# Design review: a nanobody against a VRR-NUC domain protein

## The starting design and how it sits

The target is a VRR-NUC domain-containing protein from Candidatus Marsarchaeota, possibly a single domain of it, and the binder is a nanobody (VHH). All structures and outcomes here come from computational prediction, with nothing measured at the bench.

Target sequence: MSNYTKGRAREYRVKKKLEEEGALWVVRSYGSHGLFDLTAVFPDGTRLIQVKKDYMSPKERRKLEAFARRLRAKNISVEVWFTSPRLRVERFRGSP

Starting design: EVQLVESGGGLVQAGGSLRLSCVASGIDISGNIMAWYRQPPGNERDWVATIFDDKTYYADSVKGRFTVSRDNAKNTLYLQMNSLEPEDTATYYCWDPATLIWGQGTLVTVSS

Backbone model:
């Protein structure tokens, strides 16, 4: 199974979990130039999601932190979901 | 390319009404989730309302005063704002969560 195919499988796992949690709509992100894998829309907010297996490099982490600071929106969250060894979520704050 | 253009903002006295419009191009809003956000001076953008299919959702602070709607033939999203108060003063943005595209915003100023 290719790395691309394994990545898509992880995204589907996360999408299913978000739907179980009450997401109205979960789509692959288009406008982030690869920074996010999924956009999940809930009744009261939006979650911008990067999906990883079990590791995120310091460089990638700094990119997400910088985006979260620039975003400056209360009801939009920036998140990384790790799928291994179990599903775990890290959220990035959008304010200084 | 997807573009969202807001209009209808202006100065209004407290208790007054305004109707904002967001004209979309490059995307068909009839099948999408669309949202309104607002950014008060010196503050973060804050969620106002969401429309999906025939369902609408509102922030507690605007429930009963604001109504989101759309005209699919004109590919236009609306926000009807009634009983305006000074705390409603903000730049109002329409937003497409699927493409992460924001409009450029329209300013609403509510004076007492």
């Amino acid at each position: 199974m290719s790395n691309y195919t394994k990545g898509r499988a992880r995204e589907y796992r996360v999408k299913k979990k978000l739907e179980e949690e009450g997401a109205l709509w979960v789509v692959r992100s288009y406008g982030s130039h690869g920074l996010f894998d999924l956009t999940a829309v809930f009744p009261d907010g939006t979650r911008l999601i990067q999906v990883k297996k079990d590791y995120m490099s310091p460089k990638e982490r700094r990119k997400l932190e910088a985006f979260a600071r620039r975003l400056r929106a209360k009801n939009i969250s920036v998140e990384v979901w790790f799928t291994s060894p179990r599903l775990r979520v890290e959220r990035f704050r959008g304010s200084p | 390319e997807v573009q969202l253009v807001e209009s209808g903002g202006g100065l209004v006295q407290a208790g007054g009404s305004l109707r904002l419009s967001c004209v979309a191009s490059g995307i068909d809003i009839s099948g999408n989730i669309m949202a309104w956000y607002r950014q008060p001076p010196g503050n973060e953008r804050d969620w106002v309302a969401t429309i999906f299919d025939d369902k609408t959702y509102y922030a507690d602070s605007v429930k009963g005063r604001f109504t989101v709607s759309r005209d699919n033939a004109k590919n236009t999203l609306y926000l009807q704002m009634n009983s305006l108060e000074p705390e409603d003063t903000a730049t109002y943005y329409c937003w497409d969560p699927a493409t992460l595209i924001w409009g450029q915003g329209t300013l609403v100023t509510v004076s007492s």

Numbering runs sequentially along each chain and follows no antibody scheme. Target residues are always labelled as such; all others are the binder's.

The nanobody uses both its loops and its framework. In CDR1, N32 and I33 lie against target W25, with I33 also reaching target V41. Y57 of CDR2 rests on target L24 and P43. In CDR3, W95 meets target T46 and I76, P97 meets target V41, and L100 meets target S32 and L48.

The framework holds the target's R72 to I76 stretch. R45 makes backbone hydrogen bonds with target R72 and K74, and D46 forms a salt bridge with that lysine. Y37 and W102 contact target I76, while W47 covers target P43, D44 and N75.

Each mutant is built from and compared with the baseline, the best design up to that point.

## The loops around target W25 and V41

The first mutant combines I33→V and P97→K, and is predicted to be strongly deleterious. Both original side chains lie on target V41, and I33 also touches target W25. The mutant cannot be placed reliably, so its contacts are unknown. A charged lysine on this nonpolar patch is a plausible cause, though its effect cannot be separated from the valine's.

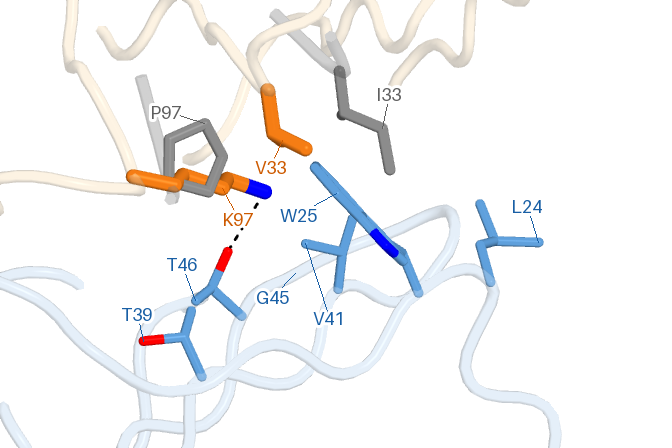
I33→V and P97→K near target W25, V41 and T46, with old side chains in gray, new ones in orange and target residues in blue. In every panel, a dashed line is a polar contact in that particular model; a bond that most other predictions lack is treated as absent in the text.

With I33→S and T56→L, the modelled interaction gets stronger. The small serine keeps the contacts with target W25 and V41, and position 56 in CDR2 has no stable partner before or after. Elsewhere, T50 gains a hydrogen bond to the backbone of target P43, and W95 trades packing against target T46 for a hydrogen bond to it. The binder may be settling into a better polar fit. Both substitutions enter the baseline.

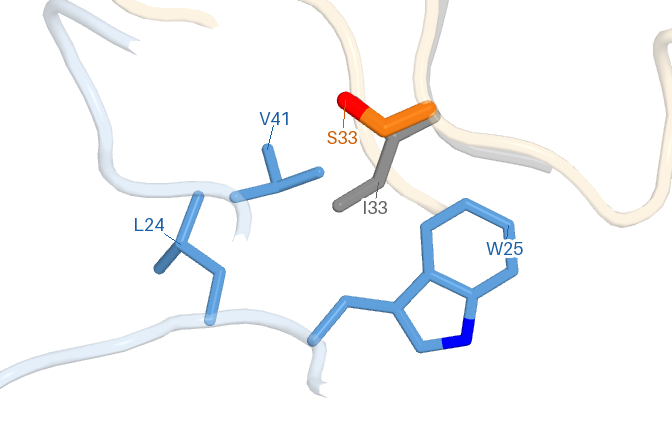
I33→S beside target L24, W25 and V41.

I27→L with A98→D lowers predicted affinity. Position 27 stays out of steady contact. In CDR3, A98 rests on target W25, whereas the aspartate only grazes target V27, Y30 and G31. S33 also loses target W25, and W95 loses its hydrogen bond. A carboxylate is costly to strip of water, so it probably suits this aromatic surface poorly.

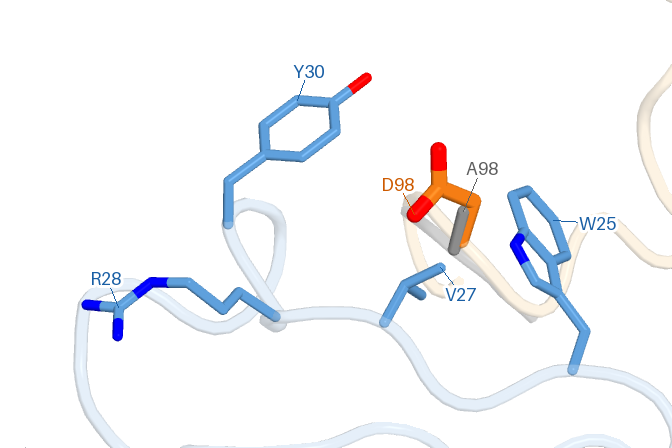
A98→D with target W25, V27, R28 and Y30.

The pair S33→V and L100→S makes the modelled interaction much weaker. Valine retains target W25 and V41, but S100 hardly reaches target S32, F36 and L48, where the leucine sits snugly. CDR2 loosens too: T50 and Y57 lose target P43, and F52 loses target L24. W95 regains packing on target T46. Lost hydrophobic bulk at 100 is a likely cause, although the valine may contribute.

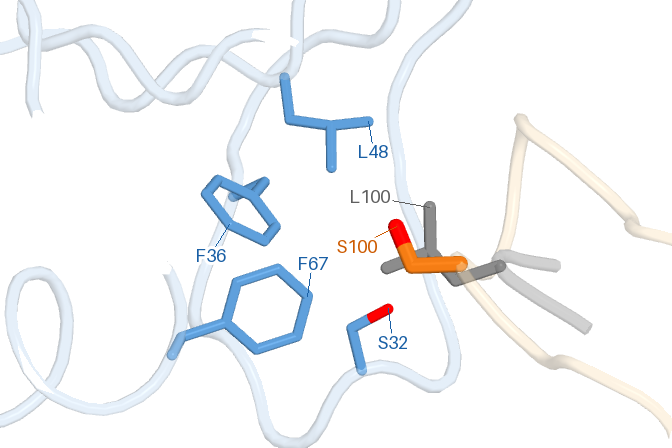
L100→S with target S32, F36, L48 and F67.

For N32→F with Y57→L, predicted affinity is far lower. Position 32 moves from target W25 to target Y30. The Y57 ring spans target L24 and P43, while leucine merely brushes the former. S33 loses target V41, W47 loses target D44 and T50 loses its hydrogen bond, though L100 picks up target F67. The pattern suggests a binder shifted away from the target's P43 loop.

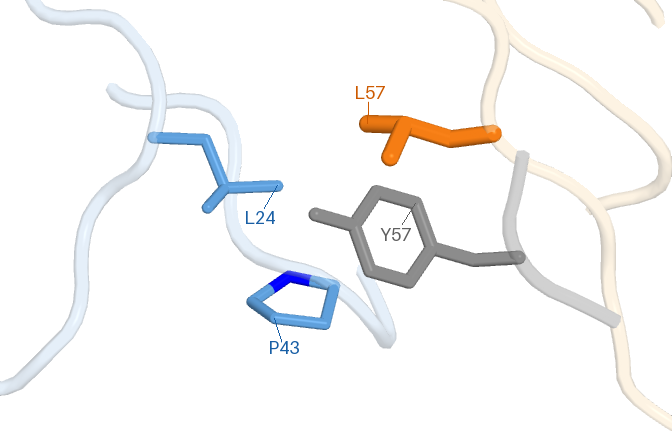
Y57→L beside target L24 and P43.

S33→Y together with W95→S is predicted to be highly deleterious. In the baseline, S33 fits against target W25 and V41, and W95 hydrogen-bonds to target T46 while lying on target I76. No dependable binding arrangement emerges for the mutant. Tyrosine may crowd the first site, and removing the indole may leave a hollow at the second.

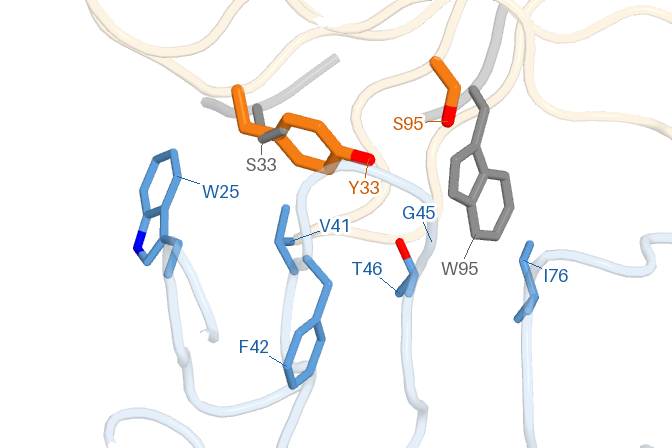
S33→Y and W95→S among target W25, V41, T46 and I76.

A98→I with T99→N is predicted to be beneficial. Position 98 stays on target W25, position 99 still only skims target G31, and framework Y37 gains target A73. Isoleucine may cover more of the tryptophan ring than alanine does, but the contacts change too little to settle the reason. Both substitutions are carried forward.

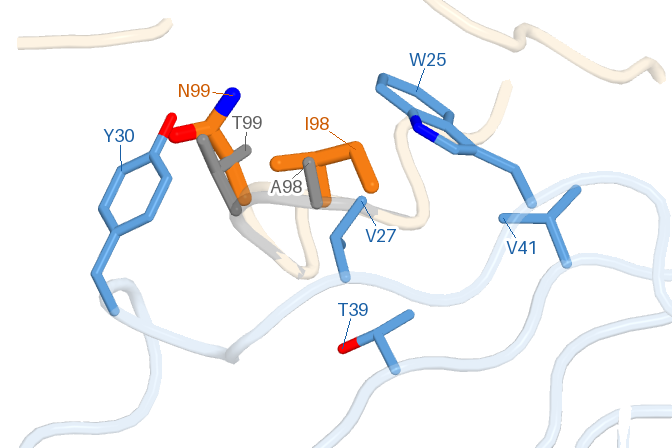
A98→I and T99→N near target W25, V27 and Y30.

## CDR2 and CDR3 on either side of target W25

The combination of F52→Y and Y57→F is predicted to be neutral, and the baseline stands. Position 52 still lies on target L24 and W25, and position 57 on target L24 and P43. One ring gains a hydroxyl and the other loses one, which suggests that the rings themselves do the work.

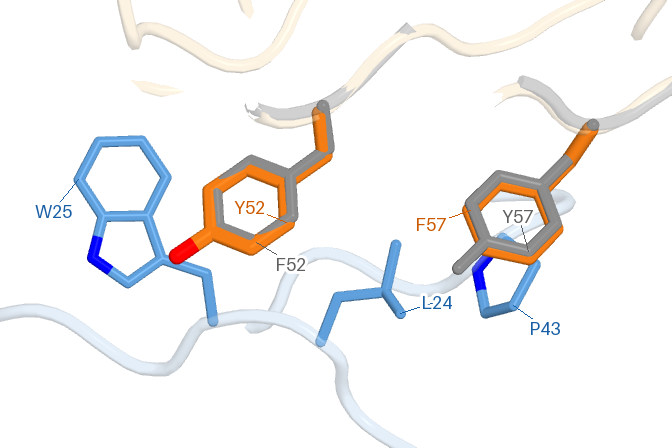
F52→Y and Y57→F with target L24, W25 and P43.

When F52→W is paired with P97→W, predicted affinity falls sharply. F52 normally contacts target L24 and W25, and P97 fits against target V41 and T46. The mutant yields no trustworthy complex to inspect. Crowding is a reasonable guess, especially where a bulky indole replaces the compact proline, which may also be shaping CDR3.

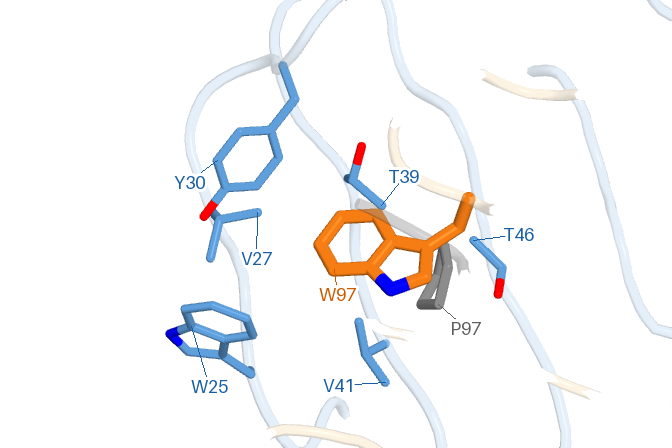
P97→W among target W25, T39, V41 and T46.

F52→L and W95→I greatly weaken the modelled interaction. They remove the aromatic ring from target L24 and W25 and the indole from target T46 and I76, and again the binder's placement is uncertain. Both replacements are hydrophobic, so that property alone seems insufficient at one or both sites. Neither offers a flat face, and isoleucine's side chain cannot donate a hydrogen bond.

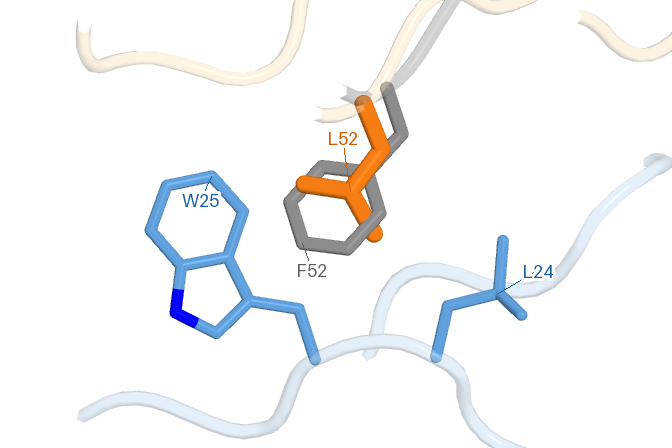
F52→L beside target L24 and W25.

A mutant carrying F52→E and I98→V has much lower predicted affinity. Glutamate keeps the contact with target L24 but gives up target W25. Valine at 98 stays on target W25 and adds target Y30. Since that substitution is conservative, replacing a ring with a charge on a nonpolar surface is the likelier cause.

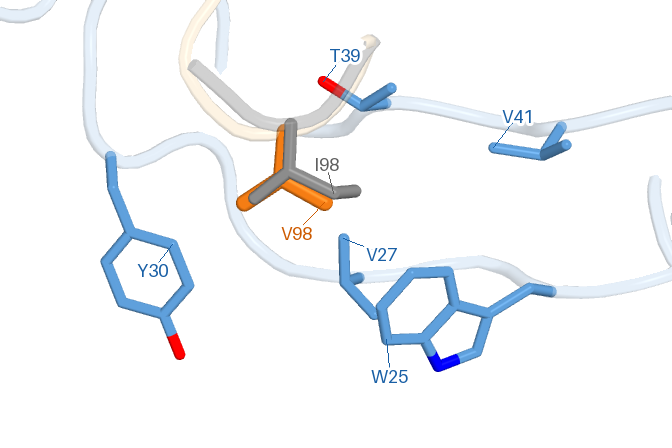
I98→V near target W25, V27 and Y30.

F52→Y, this time with Y57→R, is predicted to be strongly deleterious. Y52 keeps target L24 and W25, but arginine holds only target P43 and lets go of target L24. Y37 also loses target A73. The neutral mutant above differs from this one only in having phenylalanine at 57, so the difference traces to the arginine. Its flexible, charged side chain probably cannot stand in for a ring lying across the target's leucine and proline.

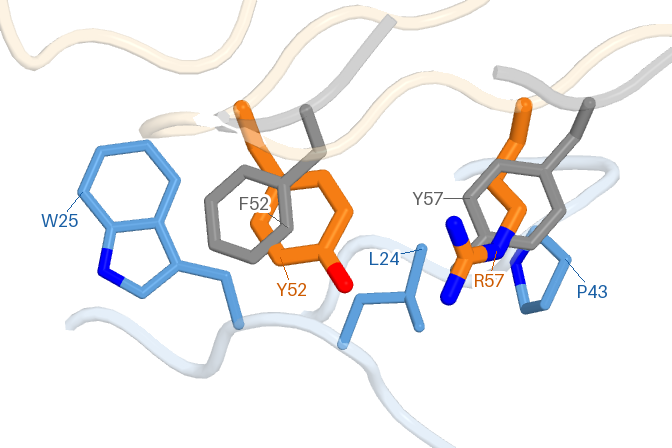
F52→Y and Y57→R with target L24, W25 and P43.

## CDR1 and the CDR3 contacts from target T39 to F67

With S33→P and L100→I, predicted affinity is higher. Proline keeps target W25 and V41. Isoleucine keeps target L48 and exchanges target S32 and F36 for the helix residue F67, while W95 adds packing against target T46. Proline may stiffen CDR1, and isoleucine may fit the hydrophobic patch better, but neither is tested alone. The pair joins the baseline.

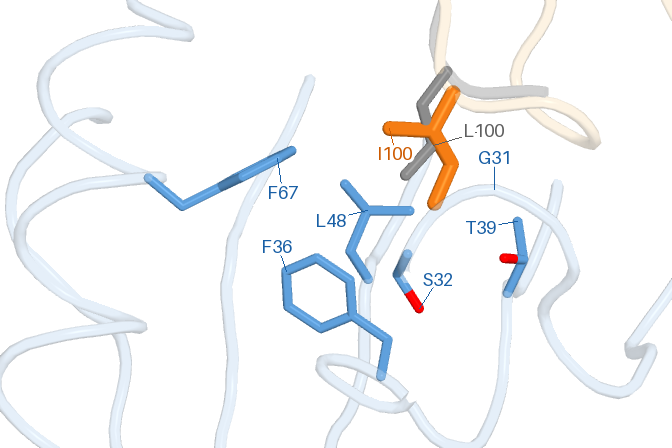
L100→I with target S32, F36, L48 and F67.

N32→S plus M34→L leaves the modelled interaction about as strong as before. In this baseline neither position holds a steady contact, and neither replacement makes one. Y37 loses target A73 and I98 loses target Y30, apparently at little cost. The substitutions are not kept.

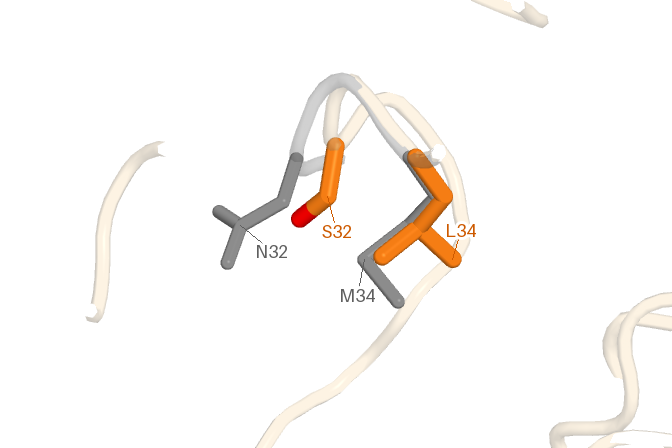
N32→S and M34→L, with no target residue near enough to draw.

Y57→V alongside P97→N lowers predicted affinity by a wide margin. Valine touches target P43 but no longer target L24. Asparagine stays on target V41 and gains a backbone hydrogen bond with target T39 and a hydrogen bond to target T46, and I98 reaches target V27. However, W95 and T50 lose their hydrogen bonds, and Y37 loses target A73. The asparagine may compete with W95 for the same threonine, so its new bonds need not be a net gain, particularly with the ring at 57 gone.

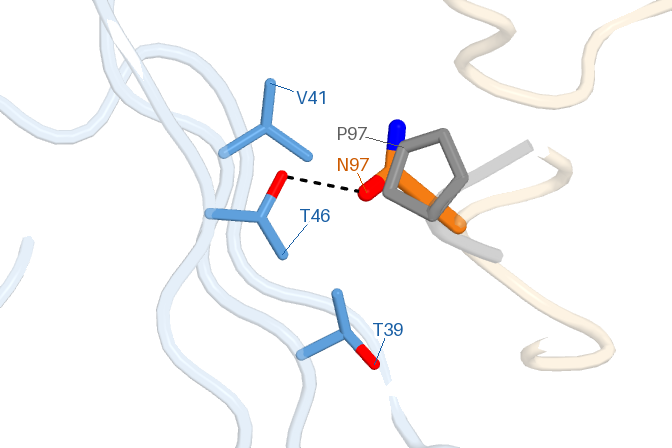
P97→N beside target T39, V41 and T46.

I29→V with G31→I is predicted to be neutral, leaving the baseline unchanged. Position 29 has no stable partner in either form, and the faint contact of G31 with target W25 disappears. I100 gains target F36 as Y37 loses target A73. This part of CDR1 appears peripheral, so extra hydrophobic bulk finds little to rest on.

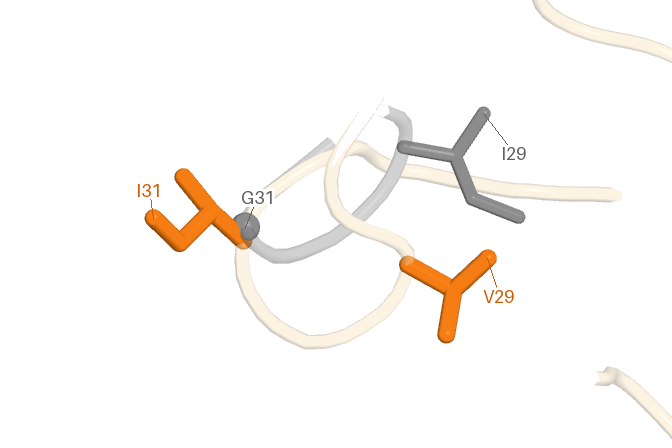
I29→V and G31→I, with no target residue within drawing range.

## The interface as a whole

The best design is the baseline reached with S33→P and L100→I. Relative to the start it carries I33→P, T56→L, A98→I, T99→N and L100→I. Its modelled interaction is much stronger, and its interface is predicted with confidence.

Final design: EVQLVESGGGLVQAGGSLRLSCVASGIDISGNPMAWYRQPPGNERDWVATIFDDKLYYADSVKGRFTVSRDNAKNTLYLQMNSLEPEDTATYYCWDPINIIWGQGTLVTVSS

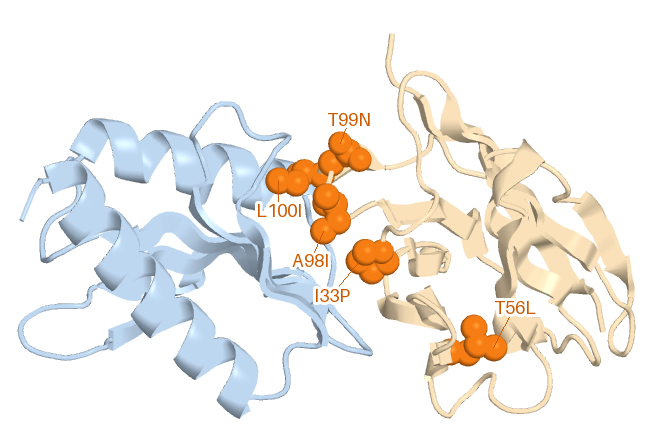
The whole final complex, with the target in pale blue, the binder in pale orange and side chains that differ from the start as orange spheres.

The predictions favor a binder that covers the nonpolar surface of target L24, W25 and V41 while its framework holds the loop around target K74. That hold comes from Y37, E44 to W47 and W102, including the R45 backbone pairing and the D46 salt bridge, none of which is tested by substitution. The hydrogen bonds from T50 to the backbone of target P43 and from W95 to target T46 accompany every improved design.

In the loops, the favored side chains are aromatic rings at 52 and 57, tryptophan at 95 and proline at 97. Proline or serine suits 33, isoleucine at 98 covers target W25, and isoleucine or leucine at 100 fills the patch around target L48. Because substitutions come in pairs, most of these preferences are inferences. Those tried at 29, 31, 32 and 34 make little predicted difference.

The predictions argue against charge at 52, 57, 97 or 98, most clearly arginine at 57. They also disfavor large aromatics at 33 or 97, a small polar residue at 100, and the loss of a ring at 52, 57 or 95, even to another hydrophobic side chain.